Target, large ribosomal subunit protein uL6: MSRIGKKPIAIPEGVDVKLDGTVLTVKGPKGTLTRTLHEEVIVKVEGNEINVERPSDHKLHRALHGTTRSIIANMVEGVTNGFSKTLELVGVGYRATKSGSNLTLNVGYSHPVEITPEQGIEFEVPAQTQIIVKGIDKERVGQIASEIRAVRRPEPYKGKGIRYQGERVRRKEGKTGKK

Starting nanobody, numbered sequentially along the chain: QVQLVESGGGLVQAGDSLRLSCAASGRTDSTYQMGWFRQALGKEREFVAVINLSTGKTYYTDSVKGRFTISRDNAKNTVYLQMNSLKPEDTAVYYCARRNSRLQLKTGVEHLFNYWGQGTQVTVSS

Folding the sequences together gives this model.
């Protein structure tokens, strides 16, 4: 049957899944996530698997099927292993430090920028030039990481600022060669 | 688009109290921070206070702790700054500001706030 589409999502040991109408709750070692799913997508929790089915092959139902499967897979992964995003600070004197759970950034302003983590988000500072944003909700981890980067976006000349690990920063050359 | 309108500024004597209001209009979300900044003549704009609109948590610059209180009325989309025991050095244009970010600041950095009011003058005579 083509309406099942993709492989089932495995429920790892230590993960509990409850579906109450359209409300899916996923509980695992790292925490609990709850999400209201789209009513036109059929979600079945069977044994140690979650199956996502669509009621038709209509374009809308195919899109909802893919999105819903991704949401559920991310919920299971998040409560099991968690998600993280790594940021790097570039520039002389740019540094991050941690005080308790709070993050302090020295990134060229006249005073430090102090940040309190939201519930479900944790910061690690393994080096003064590196920040790891951790949490069980993939979208929240990504959003917080993007907002920390926005505190001091990389500038185009020397690349000074906060960037994602592995991010290629577009750089302007100095003066164009005179020929 | 969010618009911010400050009110409540004026001329007072040292030791007096004054209450500033900031009404927000347009689309607003409950996860934002609002705050107050001030700018004295010839000086850079400085952070005064910030409140998380969802949790009610507040943070203040050291020079106003114990004298100023920031508060909110989410039903009216309004924040207040109660200023007690005013000093001549509190004389400034006071600006209301709002940010649309999940990142929770304990201090204010001017460019991290997306929306600004036009300011209200507070003058404290000795």
């Amino acid at each position: 049957m083509s309406r099942i589409g993709k492989k089932p999502i495995a429920i790892p040991e230590g993960v509990d899944v409850k579906l109450d109408g359209t409300v899916l709750t996923v509980k695992g070692p790292k925490g609990t996530l709850t999400r209201t799913l789209h009513e036109e997508v059929i979600v079945k929790v069977e044994g140690n698997e979650i199956n996502v089915e669509r009621p038709s092959d209509h374009k809308l139902h195919r899109a909802l099927h893919g999105t819903t499967r991704s949401i559920i897979a991310n919920m299971v992964e998040g409560v099991t292993n968690g998600f993280s995003k790594t940021l790097e600070l570039v520039g002389v004197g740019y540094r991050a430090t941690k005080s308790g759970s709070n993050l302090t950034l020295n990134v060229g302003y006249s005073h430090p920028v102090e940040i309190t983590p939201e519930q479900g988000i944790e910061f690690e500072v393994p080096a003064q030039t590196q920040i790891i944003v951790k949490g069980i909700d993939k979208e929240r981890v990504g959003q917080i990481a993007s907002e920390i980067r926005a505190v001091r976006r990389p500038e185009p000349y020397k690349g000074k600022g906060i960037r994602y690990q592995g991010e290629r920063v577009r750089r302007k050359e100095g003066k164009t060669g005179k020929k | 688009q969010v618009q911010l309108v400050e009110s409540g500024g004026g001329l007072v004597q040292a030791g007096d109290s004054l209450r500033l209001s900031c009404a927000a209009s347009g689309r607003t979300d409950s996860t934002y921070q609002m705050g107050w900044f001030r700018q004295a003549l010839g000086k850079e704009r400085e952070f005064v206070a910030v409140i998380n609109l969802s949790t009610g948590k507040t943070y203040y610059t050291d020079s106003v702790k114990g004298r100023f209180t920031i508060s909110r009325d989410n039903a009216k989309n309004t924040v207040y700054l109660q200023m007690n025991s005013l000093k001549p050095e509190d004389t400034a244009v006071y600006y209301c500001a709002r940010r649309n970010s999940r990142l929770q600041l304990k201090t204010g950095v001017e460019h991290l706030f997306n929306y600004w009011g036009q300011g209200t003058q507070v003058t404290v005579s000795s």

All structures and binding outcomes described here were computed, and no measured affinity supports them.

## Variant 1: L105->Y/K106->Q

Both swaps lay in the binder's CDR3. L105 had grazed the target's V113–I115 strand, while K106 lay against target E114 and shared a backbone hydrogen bond with it. The variant scored level with the starting design, which remained the running best. Y105 packed against target I115 and V151 and hydrogen-bonded to the E147 backbone; Q106 kept the E114 contacts and bonded to target T116. Lost packing at binder L103 and V109 may have offset these gains.

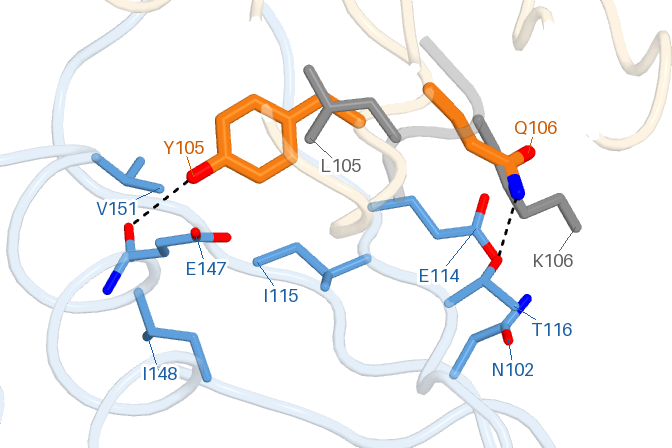
L105->Y/K106->Q near target E114, I115, T116, E147 and V151, with old side chains gray, new ones orange and target residues blue. Throughout, dashed lines are the polar contacts of just the one model drawn; the text follows the consensus of the predictions, so the two can differ.

## Variant 2: S101->T/L112->V

In CDR3, S101 had hydrogen-bonded to target E147, and L112 had rested on V151 of the same target helix. The variant was a poorer predicted binder than the running best. No reliable pose emerged, although branching close to the backbone might have disturbed either contact.

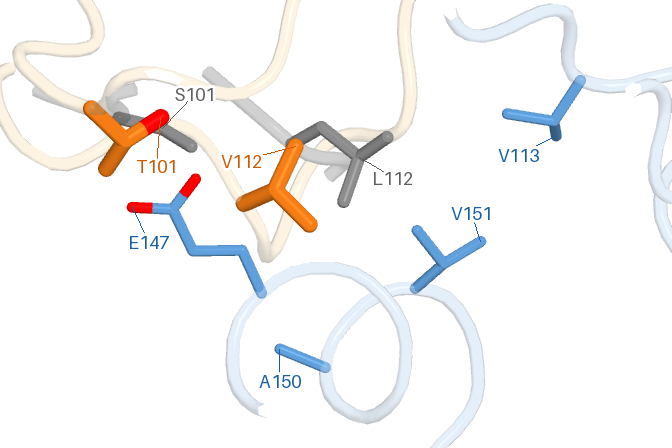
S101->T/L112->V near target E147, A150 and V151.

## Variant 3: S101->T/L112->Y

The serine that bonded to target E147 again became threonine, while the leucine on target V151 became tyrosine. This combination scored far below the running best. Its placement was also uncertain. The steeper fall suggested that tyrosine suited position 112 less than valine did, but the shared S101->T swap was never tested alone.

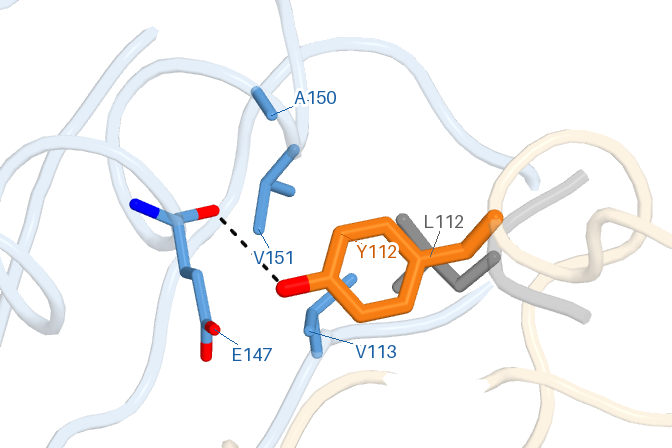
L112->Y near target E147, A150 and V151.

## Variant 4: G108->L/V109->P

Binder G108 had made no consistent contact, whereas its CDR3 neighbor V109 packed against target Y109 and V113. The swaps were predicted to be damaging and were not kept. No dependable pose was obtained; losing a flexible glycine beside a new, rigid proline may have distorted the loop.

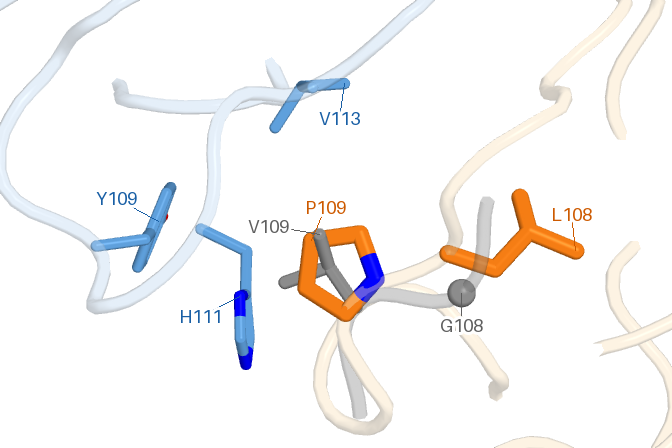
G108->L/V109->P near target Y109, H111 and V113.

## Variant 5: K106->F

Phenylalanine alone replaced the lysine that lay against target E114 and bonded to its backbone. The variant was a far better predicted binder and became the running best. F106 kept the backbone bond but not the packing, and the gains appeared outside CDR3. Framework F47 and CDR2 Y59 engaged target H111, while CDR2 K57 formed a salt bridge with target E114. The ring may have settled the loop so that more of the nanobody reached the target, since its own contacts did not explain the gain.

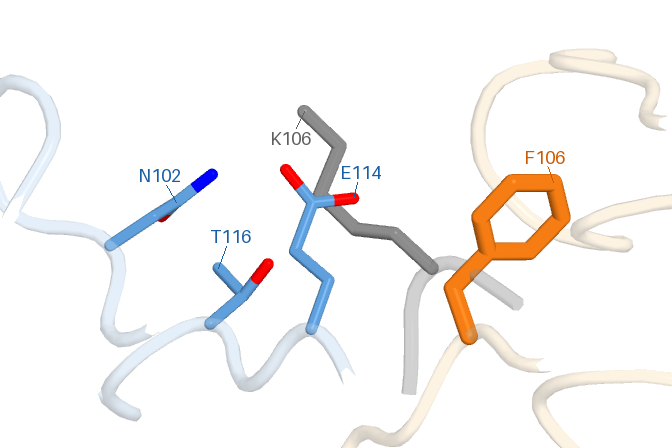
K106->F near target N102, E114 and T116.

## Variant 6: L103->V/G108->S

Binder L103 had packed among target I115, I144, E147 and I148 and made a backbone hydrogen bond to E147; G108 only brushed target H111. The pair scored above the running best and was carried forward. V103 retained packing on target I144 and E147, and S108 touched the target only lightly. Binder R99 gained a salt bridge with target E147, while binder Y59 exchanged its hydrogen bond to target H111 for bonds to P112 and E114. A slight reseating may have helped, but neither swap could be credited separately.

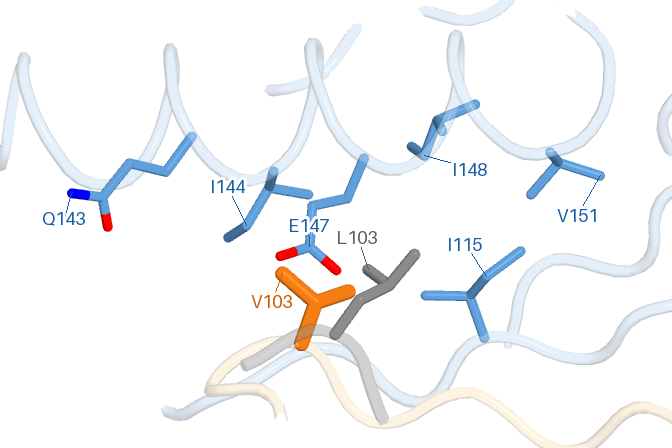
L103->V near target I115, I144, E147 and I148.

## Variant 7: R102->I/V109->I

In CDR3, R102 had sat close to the like charge of target R140, and V109 had packed on target Y109. Two isoleucines made a much poorer predicted binder than the running best. I102 made only glancing contacts. I109 additionally reached target V113, but binder H111 lost its bond to the target V151 backbone. Any relief from repulsion was apparently outweighed, perhaps by crowding at 109 or by placing a nonpolar group near target E118 and R140.

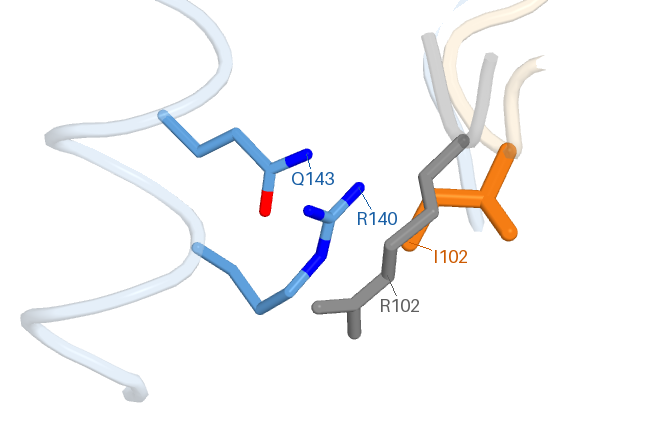
R102->I near target R140 and Q143.

## Variant 8: Y59->H/S108->G

Binder Y59 had packed on target H111 and hydrogen-bonded to E114 and the P112 backbone; S108 had skimmed target S110 and H111. The swaps were predicted to be severely damaging. H59 held no steady contact, G108 only grazed the target, and the contacts of binder F47 and K57 disappeared. Histidine was probably too short to replace tyrosine, although the return to glycine may also have contributed.

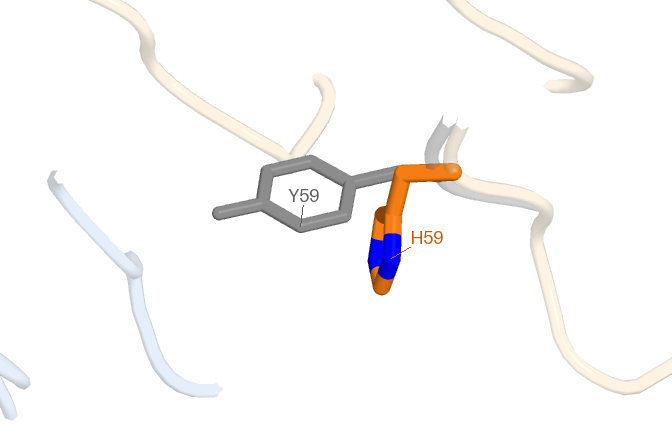
Y59->H, with the old binder laid onto the new pose and no target residue close enough to draw.

## Variant 9: T107->S/V109->A

In CDR3, T107 had packed on target V113 and V109 on target Y109. With both shortened, the variant was a better predicted binder and became the running best. Both contacts survived, and binder H111 gained packing on target Y109, although binder Y59 lost its bond to target E114. Smaller side chains may have let the loop lie closer, but their separate contributions were unresolved.

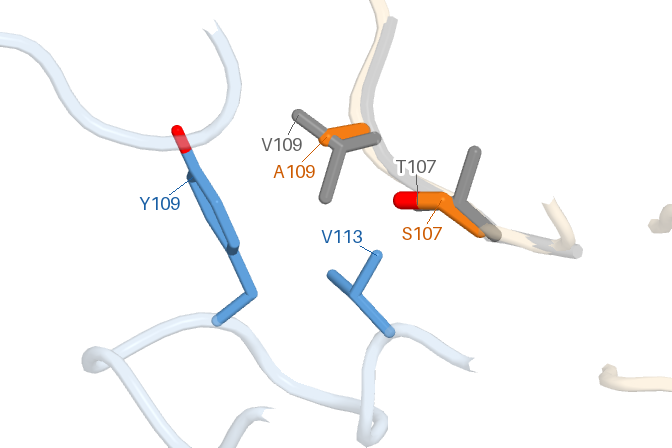
T107->S/V109->A near target Y109 and V113.

## Variant 10: S107->V

Valine replaced the binder serine resting on target V113. This single swap scored far below the running best. No trustworthy pose was found. Because the similarly shaped threonine had been accommodated earlier, the missing hydroxyl seemed a likelier cause than size alone.

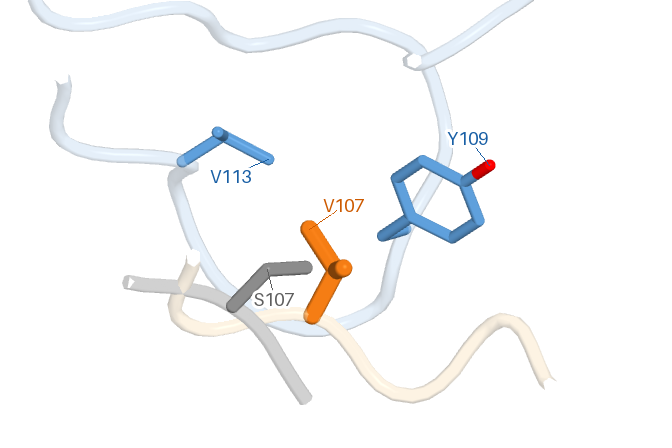
S107->V near target Y109 and V113.

## Variant 11: F106->K/A109->V

Two binder positions reverted to their starting residues: F106 had shared a backbone bond with target E114, and A109 had packed on target Y109. The result was a far poorer predicted binder than the running best. Both local contacts persisted, but the pose shifted. Binder F47 and Y59 stopped packing on target H111, and binder K57 lost its salt bridge. New bonds from binder S107 to the target backbone apparently could not compensate.

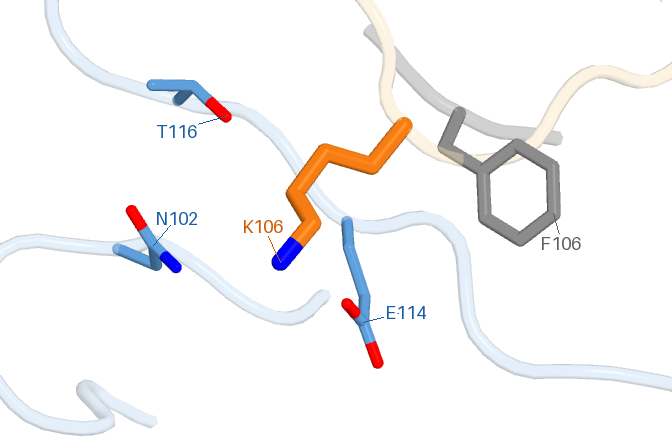
F106->K near target N102, E114 and T116.

## Variant 12: Y59->R/S107->D

Charges replaced binder Y59, which had engaged target H111 and the P112 backbone, and binder S107, which lay on target V113. The pair was predicted to be highly damaging. The pose could not be established. Arginine may have been a poor substitute for the ring, and aspartate would be costly to bury against valine.

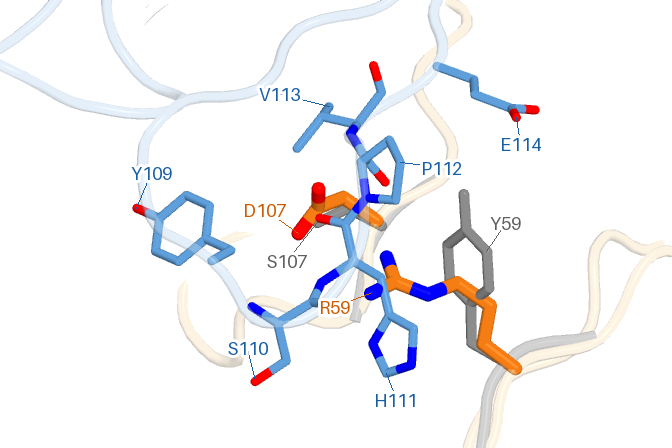
Y59->R/S107->D near target H111, P112, V113 and E114, with the variant laid onto the earlier pose.

## Variant 13: V103->K/H111->M

Binder V103 had packed on target I144 and E147. Binder H111, also in CDR3, had rested on target Y109 and hydrogen-bonded to the backbone of target A150 and V151. The variant fell far below the running best in predicted binding. It had no reliable placement. Methionine could not donate histidine's side-chain hydrogen bonds, and lysine would bring charge against target I144; either might have been responsible.

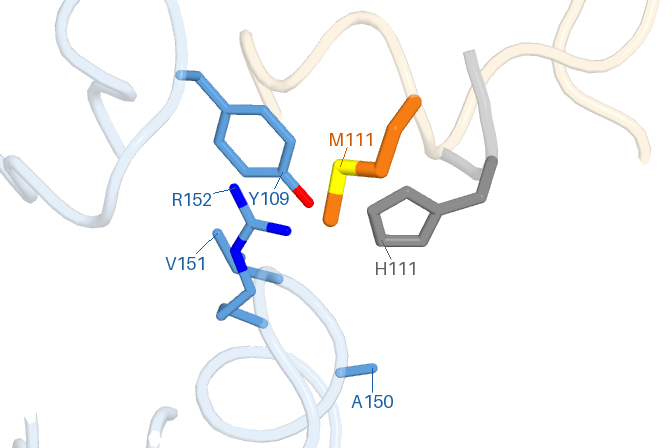
H111->M near target Y109, A150, V151 and R152.

## Variant 14: Y59->D/Q104->S

Binder Y59 had contacted target H111 and P112, while Q104 in CDR3 had packed on target T116 and paired with its backbone. The variant scored well below the running best, by a wide margin. S104 preserved the backbone bond without the packing, D59 made no steady contact, and framework Y60 lost its backbone bond to target H111. Both shorter side chains probably gave up useful surface.

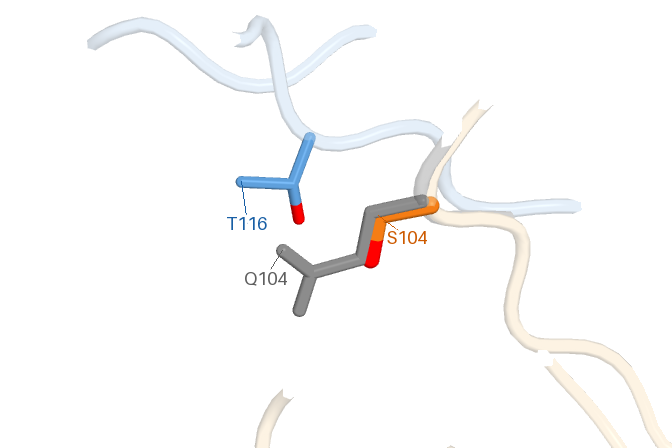
Q104->S beside target T116.

## Variant 15: F106->K

Only F106, the binder's backbone partner for target E114, was returned to lysine. The swap was predicted to be strongly damaging. No convincing pose remained. Together with variant 5, this isolated a preference for phenylalanine, even though a positive charge near glutamate might have seemed attractive.

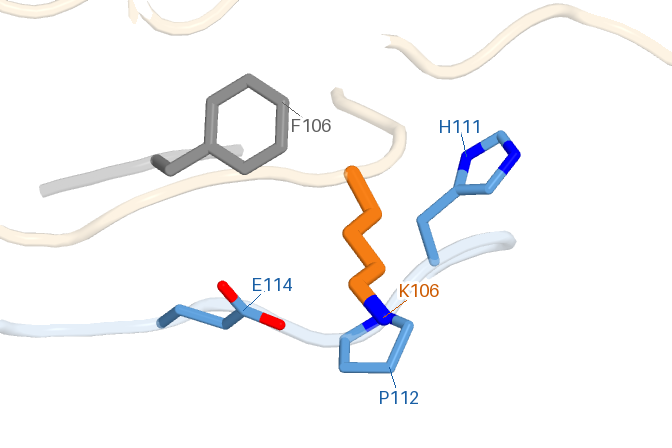
F106->K near target H111, P112 and E114, with the variant laid onto the earlier pose.

## What the predictions favor

The best design was variant 9, carrying L103->V/K106->F/T107->S/G108->S/V109->A. It was a far better predicted binder than the starting nanobody, with a confidently modelled interface.

Final sequence: QVQLVESGGGLVQAGDSLRLSCAASGRTDSTYQMGWFRQALGKEREFVAVINLSTGKTYYTDSVKGRFTISRDNAKNTVYLQMNSLKPEDTAVYYCARRNSRVQLFSSAEHLFNYWGQGTQVTVSS

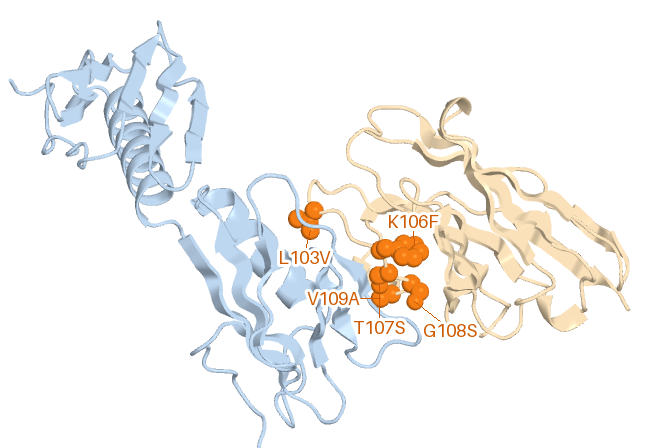
The final complex, with the target pale blue, the binder pale orange and side chains that differ from the start as orange spheres.

The predictions favored a CDR3 that paired its backbone at 104 and 106 with target T116 and E114. Against the target helix, they favored R99 and S101 as polar partners for E147, a compact hydrophobic residue at 103 for I144, leucine at 112 for V151, and histidine at 111 for the A150–V151 backbone. Binder R102 bridged to target E118 despite the nearby R140. Outside CDR3, aromatic F47 and Y59 packed on target H111, and K57 paired with target E114.

The firmest preferences, supported by single swaps, were phenylalanine over lysine at binder 106 and serine over valine at 107. Paired swaps more tentatively favored small residues at 108 and 109, facing target H111 and Y109. They argued against replacing Y59, placing charge at 103 or 107, or adding bulk or proline at 109.